User: The target is proteinase inhibitor I78 from Amnibacterium: MTSDPRTWAAEHSAALVGLPSAAAEQEVEDAGLRPRIAGPDVVLTLEYRPDRITLVTDRAGLVTEVVPG

The starting antibody Fv, with heavy (HC) and light (LC) chains each numbered sequentially: VH: EVQLVQSGAEVKKPGASVKVSCEASGYDSTSLLVNWVRQATGQGPEWMGWMVLRTGHTGYAQKFQGRVTLTGDTSISTAYMELSSLRSEDTAVYYCARLTTLDYDYNYYVADLWGRGTLVTVSS VL: DIVMTQSPSILSASVGDRVTITCRASQTIDNNLAWYQQKPAEAPKLLIYKASNLHSGVPSRFSGSGSGTEFTLTISSLQPDDFGIYYCQQNYRMKYNFGQGTKVEIK

Computed backbone of the complex, before any changes:
Amino acid sequence: MTSDPRTWAAEHSAALVGLPSAAAEQEVEDAGLRPRIAGPDVVLTLEYRPDRITLVTDRAGLVTEVVPG
Amino acid sequence: EVQLVQSGAEVKKPGASVKVSCEASGYDSTSLLVNWVRQATGQGPEWMGWMVLRTGHTGYAQKFQGRVTLTGDTSISTAYMELSSLRSEDTAVYYCARLTTLDYDYNYYVADLWGRGTLVTVSS
Amino acid sequence: DIVMTQSPSILSASVGDRVTITCRASQTIDNNLAWYQQKPAEAPKLLIYKASNLHSGVPSRFSGSGSGTEFTLTISSLQPDDFGIYYCQQNYRMKYNFGQGTKVEIK
């Protein structure tokens, strides 16, 4: 069963924050969810995707926030 | 002007450990993502692992899992690679390299800046 | 672990020749491939990233192509400064496996 992205993000944020985004992407995919990378200059749509995890990064590409949808 | 300054050459006996340092100089070294690569004479480079200096997160190559430990000290902008249970096959030049993103692709990392290397010789 | 295999191991060519080096990945890495040049007693120098993008300061006679599992580095007109060893390196998902290298010698 694919994990609920809200529950998954709450459970995994602490472990993912500070990782390089490409490494964090692997963790999201292993959970059966779809990763999206949002760099510091990206303007996100308000669209919520029930199987997606958004990984927000700083300018070094390190994850700063794990957002469901 | 960012530089990676590595510690000096080491001579070790089989069974010992070695710890190579890599000091970053420059304006913002706390975001440093450090890759470690070694190269024996006449051989291709071997990737060992990466470490995020600010957070201590690591990723290790399978070959070195269990023998290599990557650490850092943010107060002196220095990354460390420690390799244990040394064998003669571990004789190599050890490089640190900065992994950086290019073209505003915050998900693609490549080594664009390399240290000069640290020769580690393991002999009985 | 992804294994990178280069061919040929040694390439002898004359100045002005077009040379091609190939690199095969044991599984798909999309375009996550870099090419490096290494001169004696130096660290590797980045030439190409994302399979086809020329790194800043690299001469335009260098080019890269490929995706998935098959990749090539081409030097359109070999110059004396181009002899050395060339390595491909996969960088998919923060793994950094290198090929075994291709030595380019001046005939």

Model: All structures and effects on binding here are model predictions, with no experiment behind them.

User: What happens in the first step, HC Y106→S with LC R93→P and M94→S?

Model: The predicted effect is strongly negative. Originally, HC Y106 lies against target G39, P40 and R59, LC R93 forms a salt bridge with target E29, and LC M94 covers target P20, A22 and A23. The variant cannot be placed reliably, and no single substitution can be blamed.

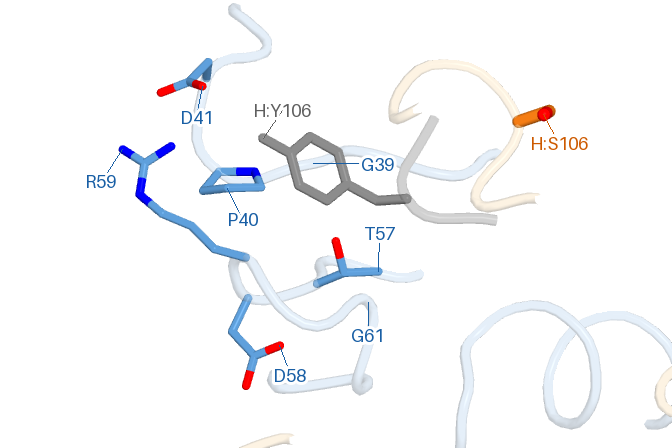
HC Y106→S overlaid on the earlier pose near target G39, P40 and R59, with the old side chain gray, the new orange and the target blue. Throughout, dashed lines are the polar contacts of just the one model drawn; only those that persist from model to model count as bonds in the text.

User: What about HC R54→Y, Y106→Q and Y109→Q?

Model: These are computed to be highly unfavorable. They remove HC R54's salt bridge to target D58 and two aromatic rings, including HC Y109 against target P20 and G61. The new pose is too uncertain to show what replaces them.

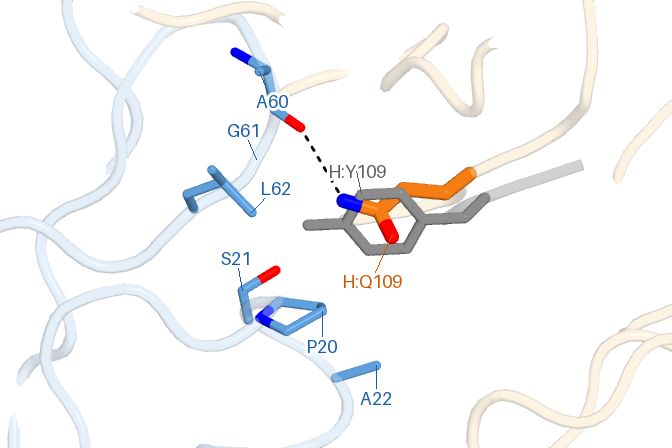
HC Y109→Q near target P20, S21 and G61.

User: And HC T101→I alone?

Model: Its predicted effect is positive, making this the baseline for further steps. Threonine only grazes target R59, A60 and G61, whereas isoleucine settles against G61, suggesting that this loop suits a nonpolar neighbor. HC Y109 gains a hydrogen bond to the target A60 backbone, though HC N107 loses those to target S21 and A22.

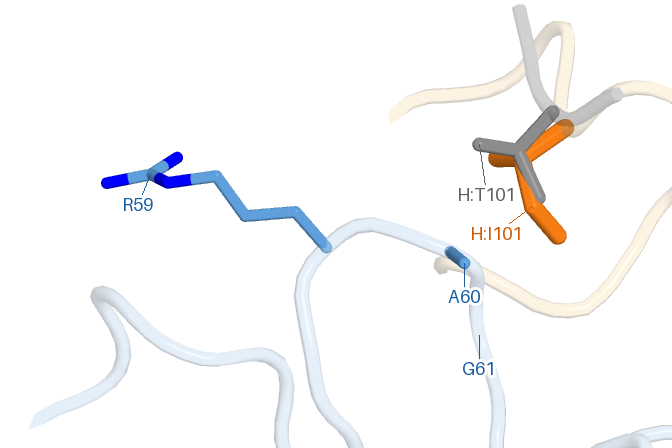
HC T101→I beside target R59, A60 and G61.

User: How do HC L33→K, H57→Y and Y109→G fare?

Model: The step is computed to be very unfavorable. HC L33 and Y109 both meet target P20, while HC H57 hydrogen-bonds to the target V17 backbone. No dependable pose emerges, but adding charge and deleting a ring beside proline plausibly spoils a nonpolar contact.

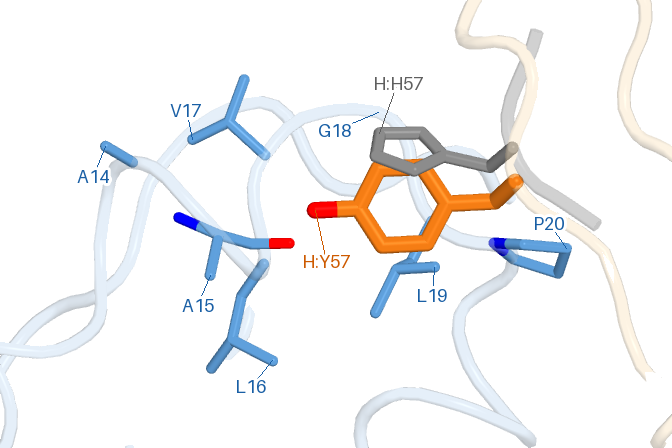
HC H57→Y overlaid on the earlier pose near target V17, G18 and L19.

User: What does HC N107→Y do?

Model: It has a negative predicted effect. Tyrosine keeps contact with target I37 and reaches G61, but trades asparagine's hydrogen bond to target E25 for one to T57. Its bulk may disturb its neighbors, since HC Y106 loses target G39 and P40, and HC Y109 loses target G61.

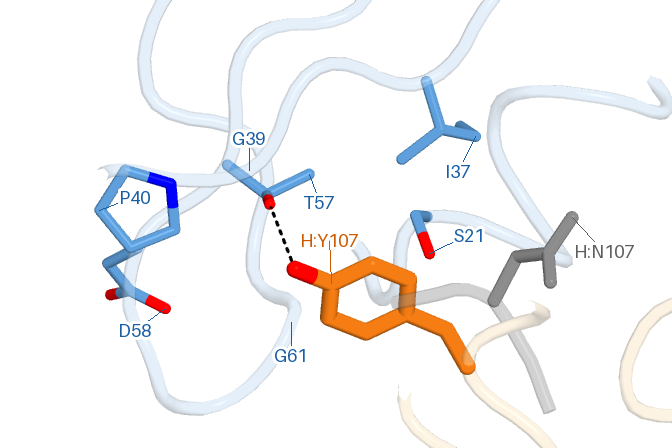
HC N107→Y near target I37, T57 and G61.

User: And HC L33→I with H57→K?

Model: The pair is computed to be favorable, and both join the baseline. Isoleucine retains target P20 and adds L62, extending the hydrophobic contact. Lysine stays against target G18 and L19, while the backbone hydrogen bond moves from V17 to A15. Either substitution could supply the gain.

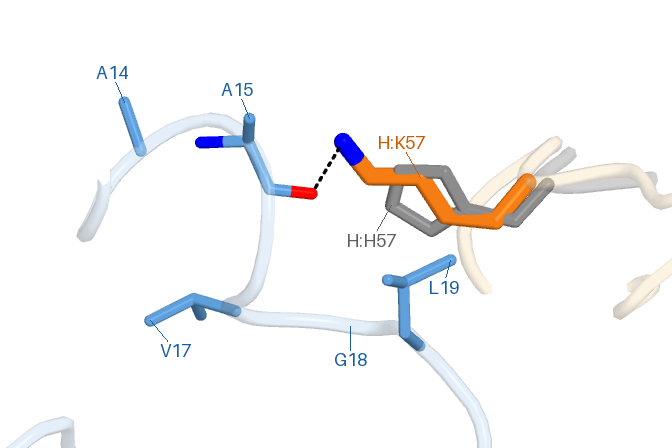
HC H57→K near target A15, V17 and L19.

User: What comes of HC T55→S and Y104→E?

Model: The predicted effect is neutral, so the baseline stays. Serine's hydroxyl can do threonine's job, and the hydrogen bond to the target G18 backbone persists. HC Y104 only brushes target V42, and glutamate finds no lasting partner.

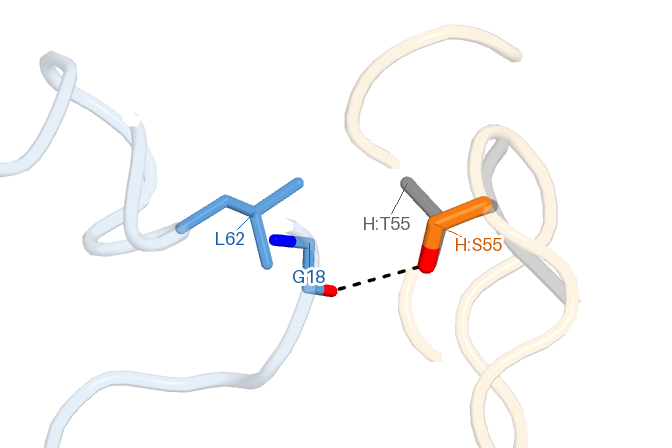
HC T55→S near target G18 and L62.

User: How about HC R54→S, I101→V and Y109→F?

Model: Together they have a positive predicted effect, and all three carry forward. Phenylalanine gives up tyrosine's hydrogen bonds to the target backbone but rests against P20, A22 and G61, suggesting that the ring matters more than the hydroxyl. Valine keeps isoleucine's contact with target A60, while serine abandons the salt bridge to target D58. HC K57 gains a hydrogen bond to target A14, and HC N107 contact with target I37. With so many polar contacts lost, the gain is only partly explained.

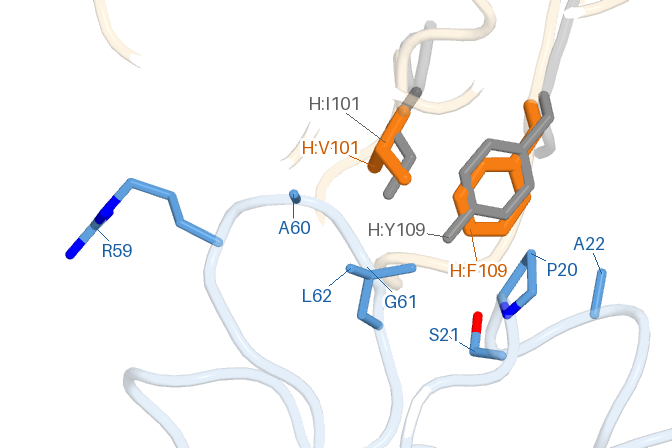
HC Y109→F and I101→V near target P20, A22, A60 and G61.

User: What follows from HC K57→Y and F109→S?

Model: They are computed to be strongly unfavorable. Tyrosine keeps lysine's backbone hydrogen bonds to target A14 and A15 and adds V17, although HC T55 loses its bond to target G18. Serine holds none of phenylalanine's contacts, so the missing ring is the likelier cause.

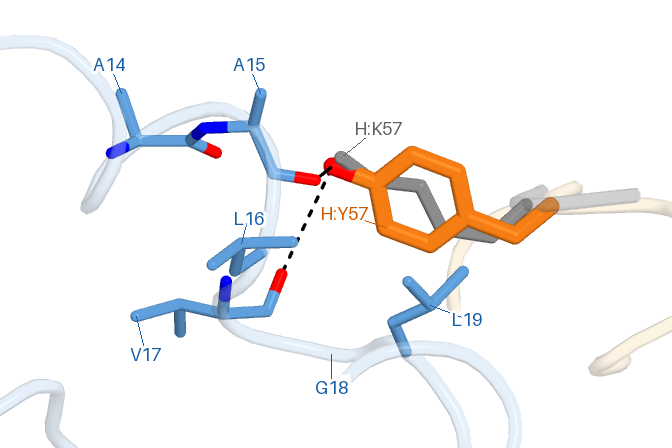
HC K57→Y beside target A14, A15 and V17.

User: And HC Y106→R and F109→L with LC M94→F?

Model: A large negative effect is predicted. Arginine forms a salt bridge with target E25 but leaves tyrosine's place against G39, P40 and R59. Leucine loses the ring's contacts with target P20 and A22, while LC F94 keeps methionine's partners. Losing both HC aromatics probably outweighs the new charge pair.

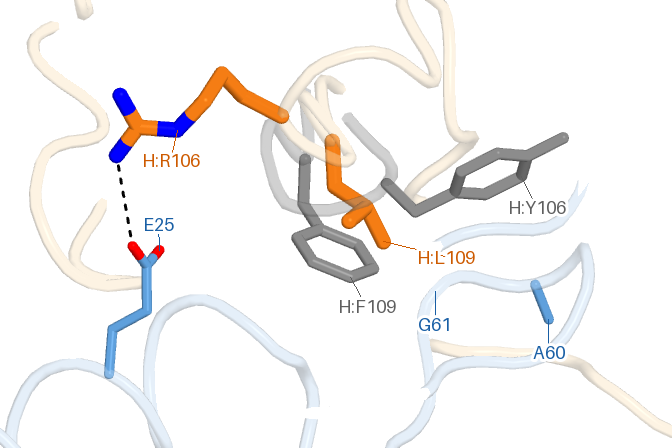
HC Y106→R and F109→L near target E25, A60 and G61, with the old binder overlaid on the new pose.

User: What about HC V52→Y and K57→I?

Model: This step is computed to be highly unfavorable. Tyrosine adds target A60 to valine's partners, P20 and L62, but isoleucine cannot make lysine's hydrogen bonds. The binder shifts, separating HC I33 from target P20 and L62, and HC W50 from target A23. Crowding by the larger ring may contribute.

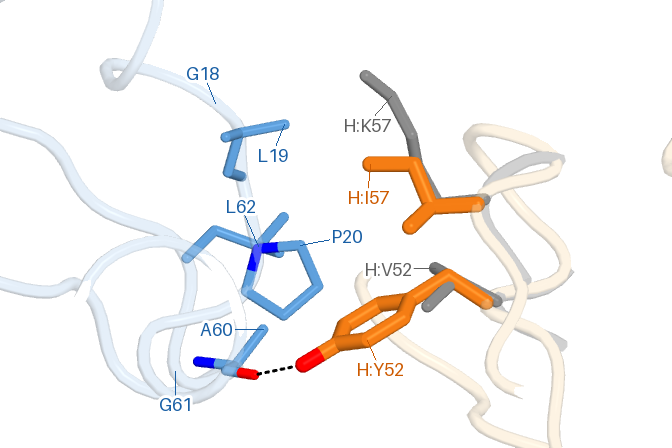
HC V52→Y and K57→I near target P20, A60 and L62, with the old binder overlaid on the new pose.

User: How do LC R93→M and M94→V compare with the baseline?

Model: Their predicted effect is negative. Methionine at LC 93 still touches target Q26 but lacks the charge for arginine's salt bridges to E25 and E29. The shorter valine keeps target A22 and A23 but misses P20. Both losses could matter.

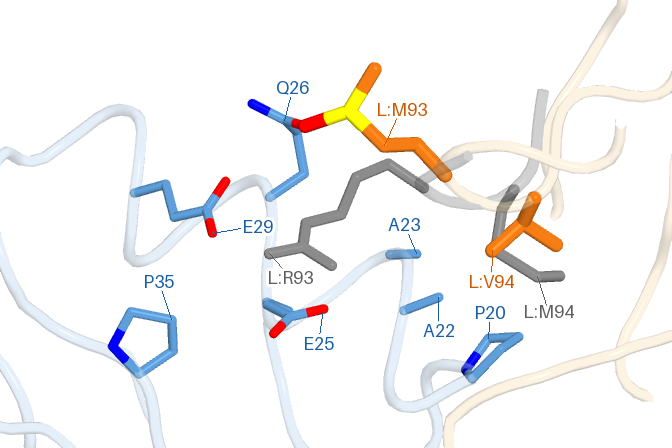
LC R93→M and M94→V near target P20, E25 and E29.

User: And HC N107→Q?

Model: It is computed to be about neutral and is not kept. The longer amide makes the same hydrogen bond to target E25 and still lies against I37.

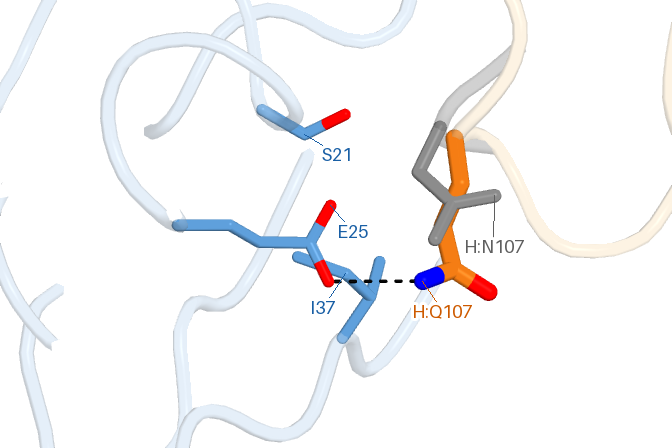
HC N107→Q beside target E25 and I37.

User: What do HC S31→D and T55→N do?

Model: Essentially no change is predicted, so the baseline stands. Aspartate firms up serine's faint contact with target A60. Asparagine preserves the hydrogen bond to the target G18 backbone but fits less snugly than threonine.

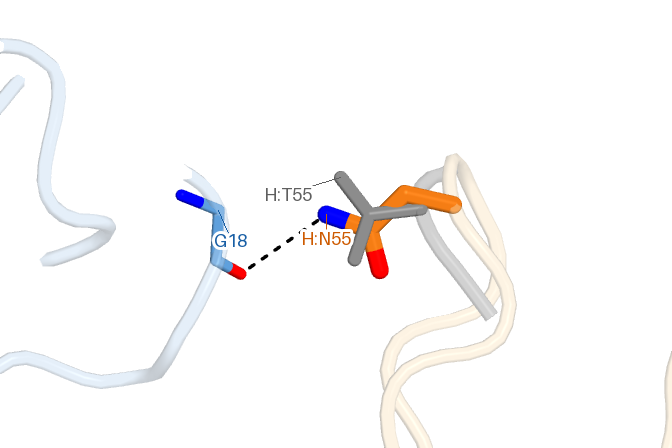
HC T55→N beside target G18.

User: How about HC V101→F with LC Y92→N?

Model: The combination is computed to be unfavorable. Phenylalanine adds target G61 to valine's contact with A60, while asparagine loses tyrosine's glancing contacts with target Q26 and E29. HC N107 also sits less closely against target E25. These small changes point to no clear cause.

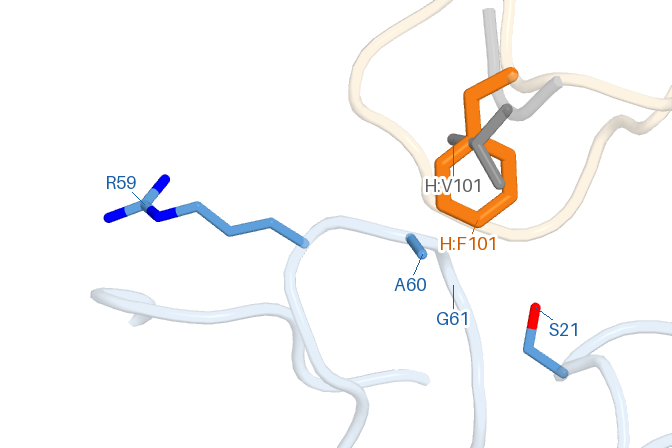
HC V101→F near target A60 and G61.

User: And HC K57→V with LC R93→Y?

Model: Here the predicted effect is negative. Valine keeps target L19 but loses the backbone hydrogen bonds to A14 and A15, and HC T55 lets go of target G18. Tyrosine hydrogen-bonds to target E29, probably a poor exchange for arginine's salt bridges.

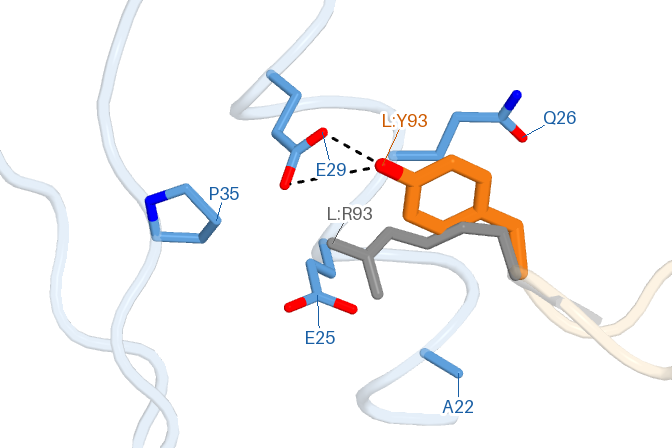
LC R93→Y near target E25, Q26 and E29.

User: What does HC T55→S do alone?

Model: It is computed to be neutral and is not adopted. Serine keeps threonine's contacts with target G18, so the methyl group seems dispensable.

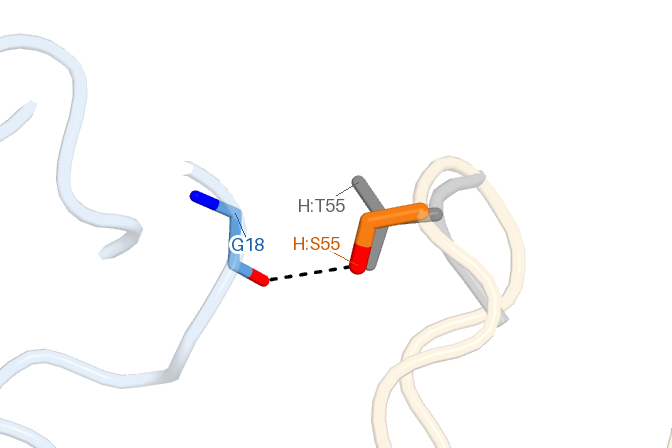
HC T55→S beside target G18.

User: Which design is best overall?

Model: The baseline carrying HC L33→I, R54→S, H57→K, T101→V and Y109→F is computed to be far more favorable than the start, with a confidently predicted interface: VH: EVQLVQSGAEVKKPGASVKVSCEASGYDSTSLIVNWVRQATGQGPEWMGWMVLSTGKTGYAQKFQGRVTLTGDTSISTAYMELSSLRSEDTAVYYCARLTVLDYDYNYFVADLWGRGTLVTVSS VL: DIVMTQSPSILSASVGDRVTITCRASQTIDNNLAWYQQKPAEAPKLLIYKASNLHSGVPSRFSGSGSGTEFTLTISSLQPDDFGIYYCQQNYRMKYNFGQGTKVEIK

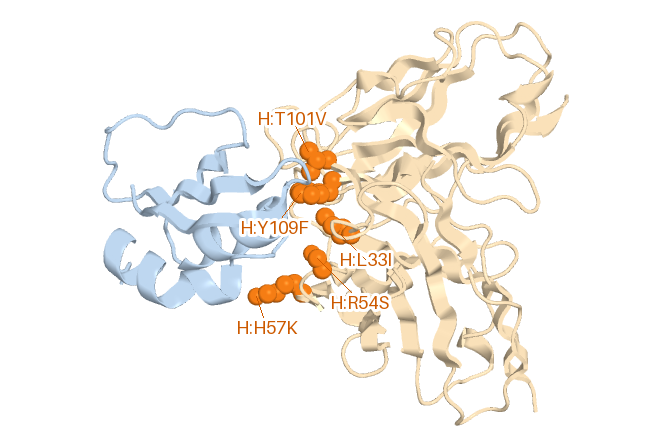
The final complex, with the target pale blue, the binder pale orange and side chains that differ from the start as orange spheres.

User: What does this target want from a binder?

Model: The predictions favor nonpolar cover over target P20, A22, A23 and L62, supplied by HC I33, W50, V52 and F109 and LC M94. They also favor aromatic rings at HC 106 and 109, and valine or isoleucine at HC 101 beside target A60 and G61.

Around that core, they favor HC K57 reaching the target A14 and A15 backbone, a small hydrogen-bond donor at HC 55 for target G18, an amide at HC 107 for target E25, and positive LC R93 facing target E25 and E29.

They disfavor losing either ring, putting tyrosine at HC 52 or 107, making HC 57 aliphatic, or removing the charge at LC 93. Except at HC 107, those warnings are inferred from combined substitutions.